# Computed interface changes in a nanobody against the chemotaxis protein CheW

## Starting design

The target is the purine-binding chemotaxis protein CheW from a Gemmatimonadales bacterium, an adaptor that helps link chemoreceptors to the kinase CheA. The binder is a nanobody of 117 residues. All structures and outcomes here are computed by a structure prediction model; no assay has measured them.

Target sequence: MPTEERGVVDPLLGFADALPAASPDAGALAPMLHLLTFALDREEFAIPVTQVREVIRVNGITRVPQVPAHVRGVTNLRGRILAVVEIRTRLGLTEAVVTPASRIVVVEVRGRALGLLVDRVSQVTKVPAESVAPPPEEVVTADTDYLTGVARWDSRLIMLLDLDKVLLPNA

Starting binder sequence: QVQLQESGGGLVQPGGSLRLSCAASGFTFSDANMRWYRQAPGEEREFVAFIAADVDLINYADSVKGRFTISRDNGKNTLYLQMNSLKPEDTAVYFCVADDEDGDDSWGQGTQVTVSS

Backbone model:
């Protein structure tokens, strides 16, 4: 039976199991990351809430011919055209099937608004910056340079994305 | 039928406060992402604030951060905007905006806020 290939995510799971649990006792004075977490496939990813403008339901995505594979299409956001990026394929995952739980996370990157198609939005949380470890060197490749860090927080594994690299390839 | 009715606008001096309300009916309010927009005379509608339904996500336009607070009461089907430290540039018609079940936007009629010295 052919195995489903998930790209970079499988090696990171082994590394993350060795990470120490984050400690919440550093509260008031430690630097904190304020994150929106979301699911892609079976994994949890995060971006800073400061990059998030809003979350919208998926109400049709119009395919545009001859675009890069990671661009799913465009949608109309209150009179403006919003490009919708399929980040699953950037991360080596299979293309998403849109469901009622699917969301478009509207982000601002380098002064431009873009849509991030995600399987579901999970939560907003704060994690200590010190609890975030860089990805290990044995998993850092051209396919993993989109991660800024990996954290284990409150019994959860969270992989932090660099939106500039994920959404604006070859920039 | 989706209905959104804003109230609480009025005339206020700079530095003052107002609380806007938006009464909602005709849809499942607790499932809807909600927004405030505003439109000053001769300008396009401008995003003010966003509050999600299913996660604890709130966001603001840079121009209002720290002064405005969006909130919701799902038991009363009501969206709120607390506006503090008001400035003349906050003068606008303020609109309540909801996603309907089809993903189309529904807009209220708006409530006038005027900040005048």

Both chains are numbered sequentially, so binder numbers do not follow an antibody scheme.

The binder sits on a target surface formed by V49 to N59, R78 and V121 to V124. In CDR1, binder R35 forms a salt bridge with target E54 and packs on target R78, while N33 hydrogen-bonds to the backbone of target V55. In CDR2, F50 packs on target E54 and V55, V55 on target V121 and Q123, and L57 on target V49 and V124. N59 hydrogen-bonds to the backbone of target V52 and R53. In CDR3, D105 forms a salt bridge with target R78.

Each design below changes the parent sequence, the best design so far. A design predicted to improve on the parent replaces it; otherwise the parent stays.

## 1. N33D/V55I/D56G/D102S

These changes cover all three CDRs. Binder N33 hydrogen-bonds to the backbone of target V55, and binder V55 packs on target V121 and Q123. D56 has only slight contact with target V124, as D102 does with target N59.

Predicted affinity rises, and this design becomes the parent sequence. I55 packs on target V121 and pairs backbone to backbone with target V124. D33 loses its hydrogen bond and only grazes target V55, G56 still grazes V124, and S102 has no steady contact. The larger hydrophobic side chain of I55 may help, but the four changes are not separated.

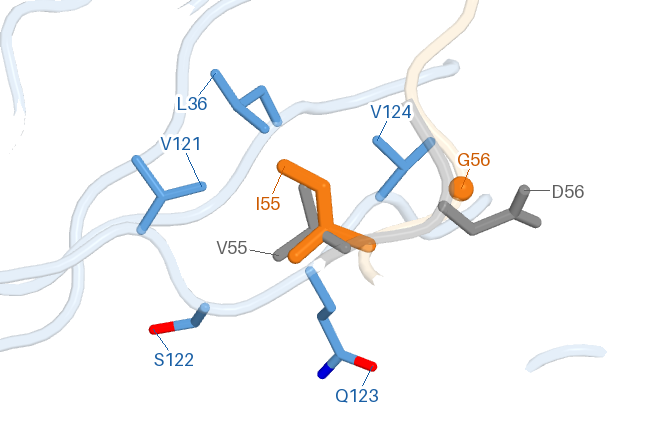
Close-up of V55I and D56G, with the old side chains gray, the new ones orange and target residues L36, V121, S122, Q123 and V124 blue. Throughout, dashed lines are the polar contacts of just the one model drawn; the discussion ignores those that don't recur across predictions.

## 2. I55L/G56S

Both changes are in CDR2. Binder I55 packs on target V121 and pairs through its backbone with target V124; G56 lies lightly against V124.

This design is predicted to diminish binding by a large margin. The model gives no reliable placement, so new contacts cannot be read. Leucine matches isoleucine in size and polarity, so the contacts leave the cause open.

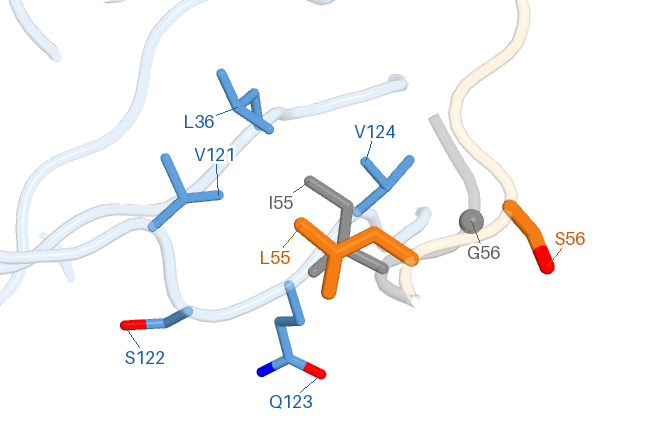
Close-up of I55L and G56S, with target residues L36, V121, S122, Q123 and V124.

## 3. D33T/G103N

D33 in CDR1 makes slight contact with target V55, and G103 in CDR3 makes slight contact with target N59.

The modelled interface deteriorates greatly, without a dependable pose to inspect. Asparagine adds a side chain where glycine has none, which may crowd target N59. D33T could equally be responsible.

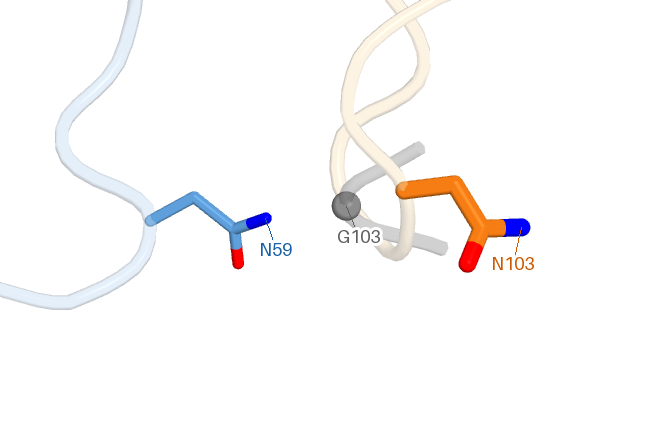
Close-up of G103N beside target residue N59.

## 4. I55F/G103S

Here the CDR2 residue I55, which packs on target V121 and pairs through its backbone with target V124, becomes phenylalanine. G103, lightly touching target N59, becomes serine.

Predicted affinity holds about level, so the parent sequence is kept. F55 packs on target V55 and V121 and retains the backbone pairing. S103 gains a hydrogen bond from its backbone to target N59, while framework F47 loses its packing on target R53. These gains and losses may offset one another.

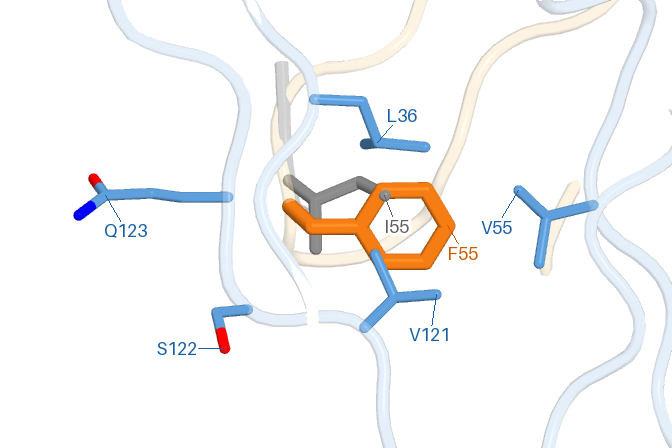
Close-up of I55F, with target residues L36, V55, V121, S122 and Q123.

## 5. R35Q/N59V/G103T/D104Q

In the parent sequence, R35 forms a salt bridge with target E54, hydrogen-bonds to the backbone of target V55 and packs on E54 and R78, despite sharing a positive charge with R78. Binder N59 hydrogen-bonds to the backbone of target V49 and V52. G103 and D104 only brush target N59.

Predicted affinity falls sharply, and the new contacts are not resolved with confidence. Neutral glutamine cannot replace the salt bridge to E54, a plausible contributor among four changes.

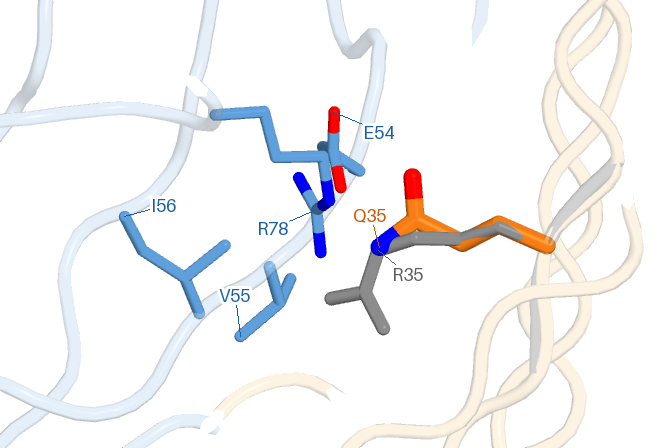
Close-up of R35Q, with the variant laid onto the earlier design's pose and target residues E54, V55, I56 and R78.

## 6. R35M/F50Q/N59Y/E101T

R35 and N59 hold the contacts just described. F50 packs on target E54 and V55, and E101 sits lightly against target R57.

This combination is expected to reduce affinity severely, and its pose is too uncertain to interpret. Methionine removes the charge facing E54, and glutamine removes the aromatic ring facing target V55; either loss may contribute.

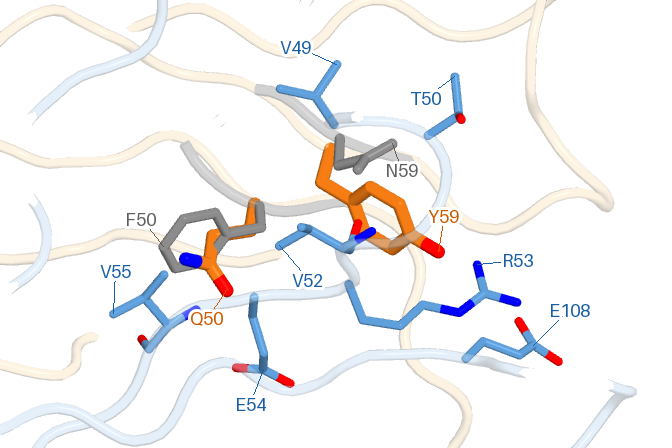
Close-up of N59Y and F50Q, with the variant laid onto the earlier design's pose and target residues V49, T50, V52, R53, E54, V55 and E108.

## 7. L57Y/N59A

Two CDR2 residues change. L57 packs on target V52 and V124, while binder N59 packs on V52 and hydrogen-bonds to the backbone of target V49 and V52.

The modelled interface deteriorates by a wide margin, again with no trustworthy new contacts. Alanine's side chain cannot form the hydrogen bonds that asparagine makes, which may matter, though L57Y is not tested separately.

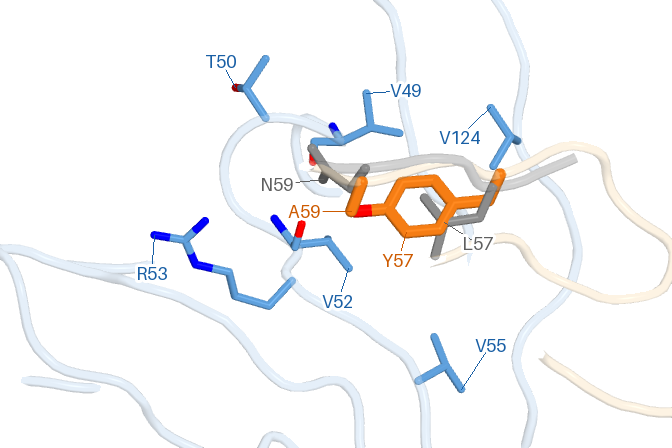
Close-up of L57Y and N59A, with the variant laid onto the earlier design's pose and target residues V49, T50, V52, R53, V55 and V124.

## 8. R35K/L57V

This design makes two conservative changes: R35, bridged to target E54, becomes another positive residue, and L57, packed on target V52 and V124, becomes a smaller hydrophobic one.

Even so, it is predicted to diminish binding strongly, and the model does not settle on a clear arrangement. Lysine keeps the charge but has fewer hydrogen-bonding groups than arginine, a possible reason that cannot be separated from the effect of L57V.

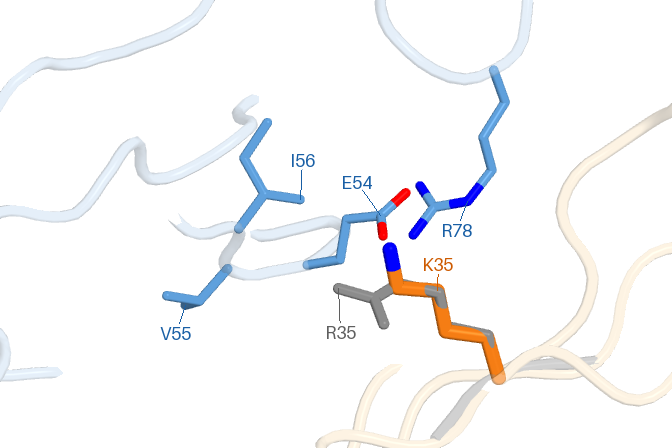
Close-up of R35K, with the variant laid onto the earlier design's pose and target residues E54, V55, I56 and R78.

## 9. F50L/D105N

F50 packs on target E54 and V55. D105, in CDR3, packs on target R78 and forms a salt bridge with it.

Predicted affinity falls heavily, and the replacement contacts remain unclear. Leucine is hydrophobic but lacks phenylalanine's aromatic ring, which may weaken this part of the interface. The share due to D105N is unknown.

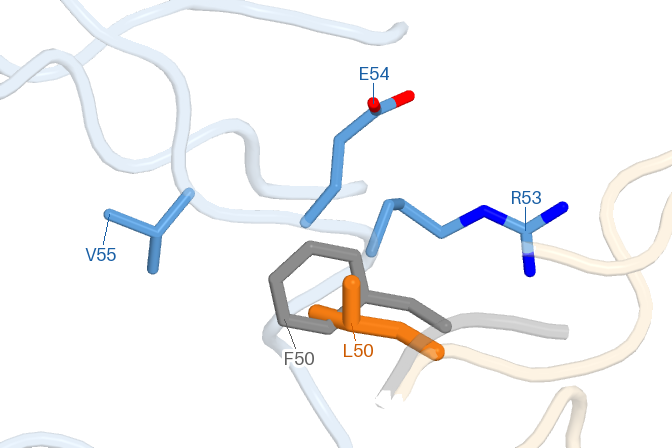
Close-up of F50L, with target residues R53, E54 and V55.

## 10. D99E/S102D

Both changes are in CDR3. D99 makes only light contact with target V55, I56, R57 and R78, and S102 has no steady target contact. S102D restores the aspartate of the starting design.

The modelled interface improves, and this design is the new parent sequence. E99 packs on target I56 and R57, and its side chain hydrogen-bonds to the backbone of R57. D102 grazes target V58 and N59. Elsewhere, D33 gains a salt bridge with target R57, while R35 no longer packs on target E54. Glutamate has aspartate's charge on a longer side chain, which may explain the added contacts.

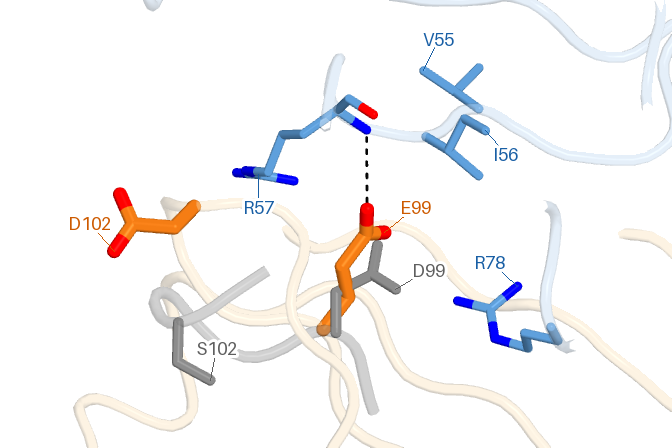
Close-up of D99E and S102D, with target residues V55, I56, R57 and R78.

## 11. V97P/D105S

Both CDR3 residues face target R78: V97 touches it lightly, and D105 packs on it and forms a salt bridge.

This design is expected to enhance affinity, and it becomes the parent sequence. P97 packs on R78, and S105 hydrogen-bonds to it. E99 gains a salt bridge with R78, while framework residues Y37 and F47 gain a hydrogen bond to and packing on target E54, respectively. D33 loses its salt bridge with target R57, and G103 its backbone hydrogen bond to target N59. E99 may supply the negative charge that D105 gives up.

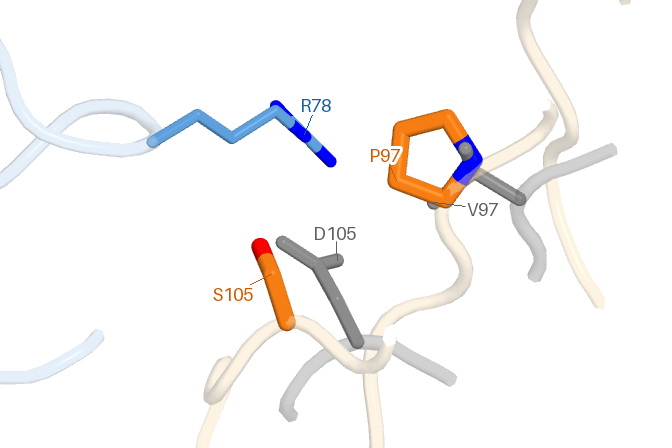
Close-up of D105S and V97P beside target residue R78.

## 12. D31F/L57F

D31 in CDR1 touches target R57 lightly, and L57 packs on target V49 and V124.

Predicted affinity falls by a large amount. F31 finds no steady target contact, yet F57 packs on target V49, V52 and V124. Binder N59 shifts one hydrogen bond from the backbone of target V49 to that of R53. The wider packing at position 57 does not account for the decline, and the two changes are not separated.

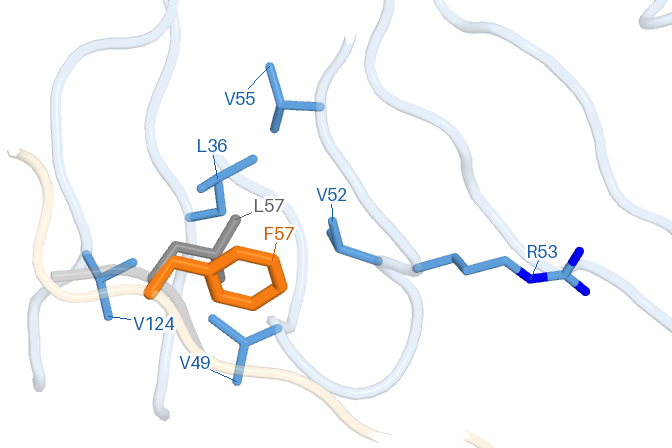
Close-up of L57F, with target residues L36, V49, V52, R53, V55 and V124.

## 13. N59W/S105Y

Binder N59 hydrogen-bonds to the backbone of target V49 and V52, and S105 hydrogen-bonds to target R78. Both become large aromatic residues.

The design is predicted to diminish binding greatly, with no well-defined placement. Tryptophan replaces a compact polar amide with a bulky, mostly nonpolar ring system, which may disrupt the contacts there. S105Y may also contribute.

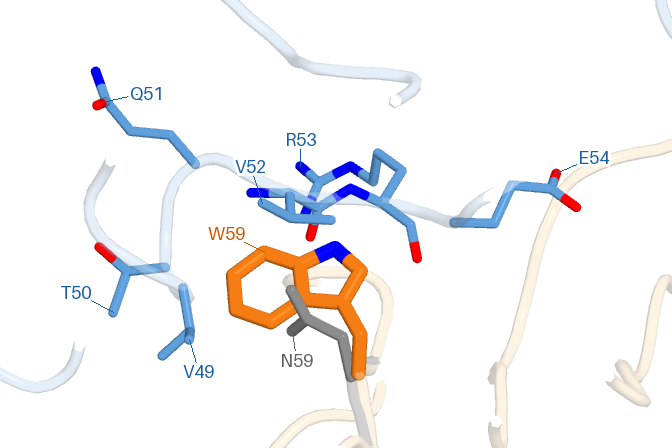
Close-up of N59W, with the variant laid onto the earlier design's pose and target residues V49, T50, Q51, V52, R53 and E54.

## 14. D102N/D104M

D102 lightly touches target V58 and N59, while D104 hydrogen-bonds to target N59.

Predicted affinity stays about the same, so neither change is carried forward. N102 keeps the light contacts of D102. M104 loses the hydrogen bond and only skims target N59, which suggests that this bond adds little to the prediction.

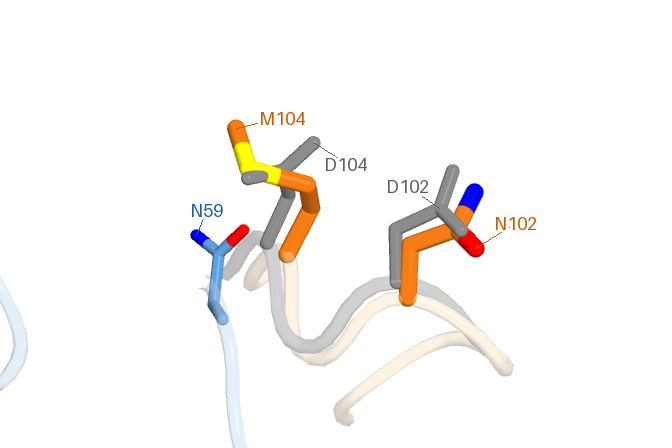
Close-up of D102N and D104M beside target residue N59.

## 15. F50Y/D104F

F50 packs on target E54 and V55, and D104 hydrogen-bonds to target N59.

The modelled interface deteriorates markedly. Y50 still packs on E54 and V55, and F104 packs on target N59. Binder N59 gains packing on target R53, but S105 loses its hydrogen bond to target R78. That loss may contribute, though the contacts do not fully explain so large a drop.

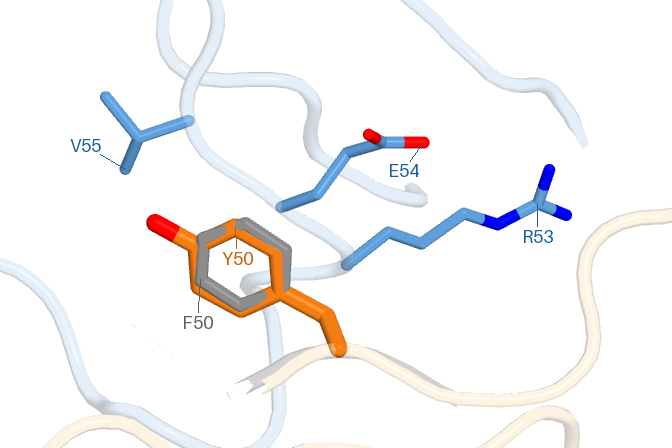
Close-up of F50Y, with the old binder laid onto the new pose and target residues R53, E54 and V55.

## 16. R35I/S105I

R35 forms a salt bridge with target E54, hydrogen-bonds to the backbone of target V55 and packs on R78. S105 hydrogen-bonds to R78.

Predicted affinity falls steeply, and no firm set of contacts emerges. Isoleucine's side chain can form neither salt bridges nor hydrogen bonds, so polar contacts may be lost at both positions.

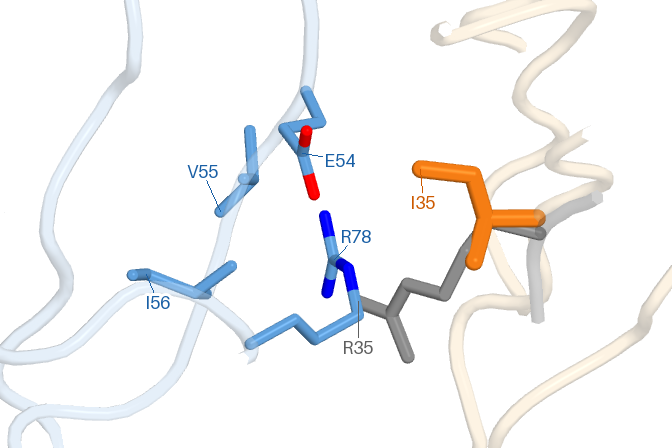
Close-up of R35I, with target residues E54, V55, I56 and R78.

## 17. L57V/G103P

L57 packs on target V49 and V124, and G103 lightly touches target R57 and N59.

This design is expected to reduce affinity substantially, and its interface is not confidently modelled. Valine offers less hydrophobic surface than leucine, one possible reason; G103P remains another.

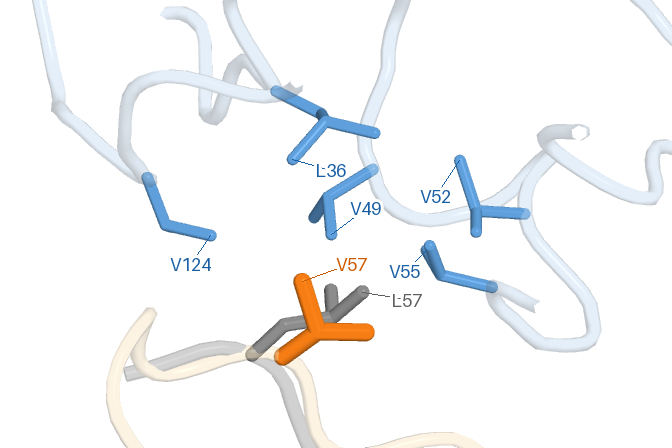
Close-up of L57V, with target residues L36, V49, V52, V55 and V124.

## 18. R35M/D102N

R35 again contributes its salt bridge to target E54 and its contacts with target V55 and R78. D102 makes only light contact with target V58 and N59.

The design is predicted to diminish binding by a large margin, without a dependable pose. D102N is also present in design 14, where affinity holds level, so R35M is the likelier cause. Methionine cannot replace arginine's charge.

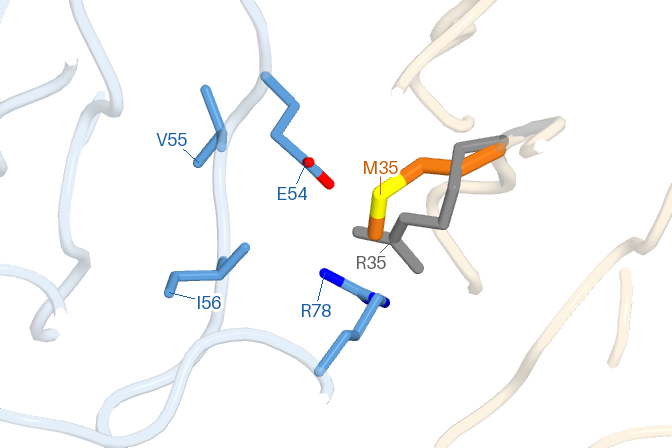
Close-up of R35M, with the variant laid onto the earlier design's pose and target residues E54, V55, I56 and R78.

## Resulting sequence and design lessons

Design 11 is the overall best. It differs from the starting sequence by N33D, V55I, D56G, V97P, D99E and D105S, and its predicted affinity is much higher. Confidence in its modelled interface is moderate.

Final binder sequence: QVQLQESGGGLVQPGGSLRLSCAASGFTFSDADMRWYRQAPGEEREFVAFIAADIGLINYADSVKGRFTISRDNGKNTLYLQMNSLKPEDTAVYFCPAEDEDGDSSWGQGTQVTVSS

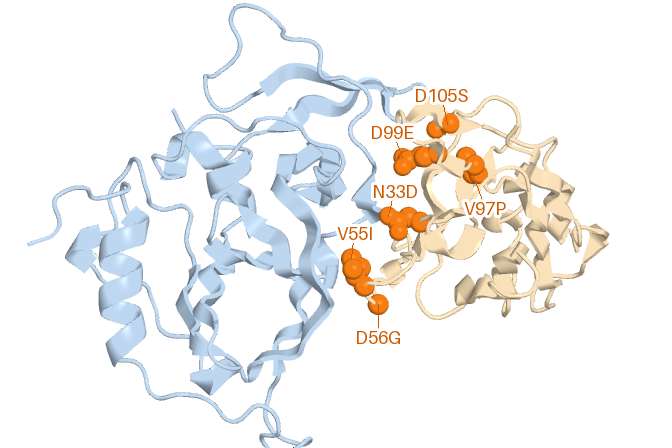
The whole final complex, with the target pale blue, the binder pale orange and the side chains that differ from the start shown as orange spheres.

The predictions favor a binder that combines charged, polar and hydrophobic contacts. At position 35, they favor arginine, facing target E54, the backbone of V55 and R78. Every design replacing it, whether with glutamine, methionine, lysine or isoleucine, falls far behind, although always alongside another change.

In CDR2, the predictions favor phenylalanine at 50 against target E54 and V55, leucine at 57 against target V49 and V124, and asparagine at 59 for hydrogen bonds to the target backbone. All tested replacements at these positions occur in much weaker designs, but none is tested alone. Position 55 suits a hydrophobic residue near target V121: isoleucine is in the best design and phenylalanine holds level, while leucine appears in a poor pair.

In CDR3, the predictions favor glutamate at 99, near target R57 and R78, with proline at 97 and a small polar serine at 105. Each arrives with a partner change, so its own contribution is uncertain. Position 104 looks more tolerant, since methionine holds level despite losing a hydrogen bond. Glycine at 103 is the safer choice: serine is tolerated, but asparagine, threonine and proline appear only in much weaker combinations.

The predictions therefore advise against removing arginine at 35, replacing asparagine at 59, or assuming that a larger side chain at 57 helps because it touches more of the target. Testing these changes singly would show which of them matter.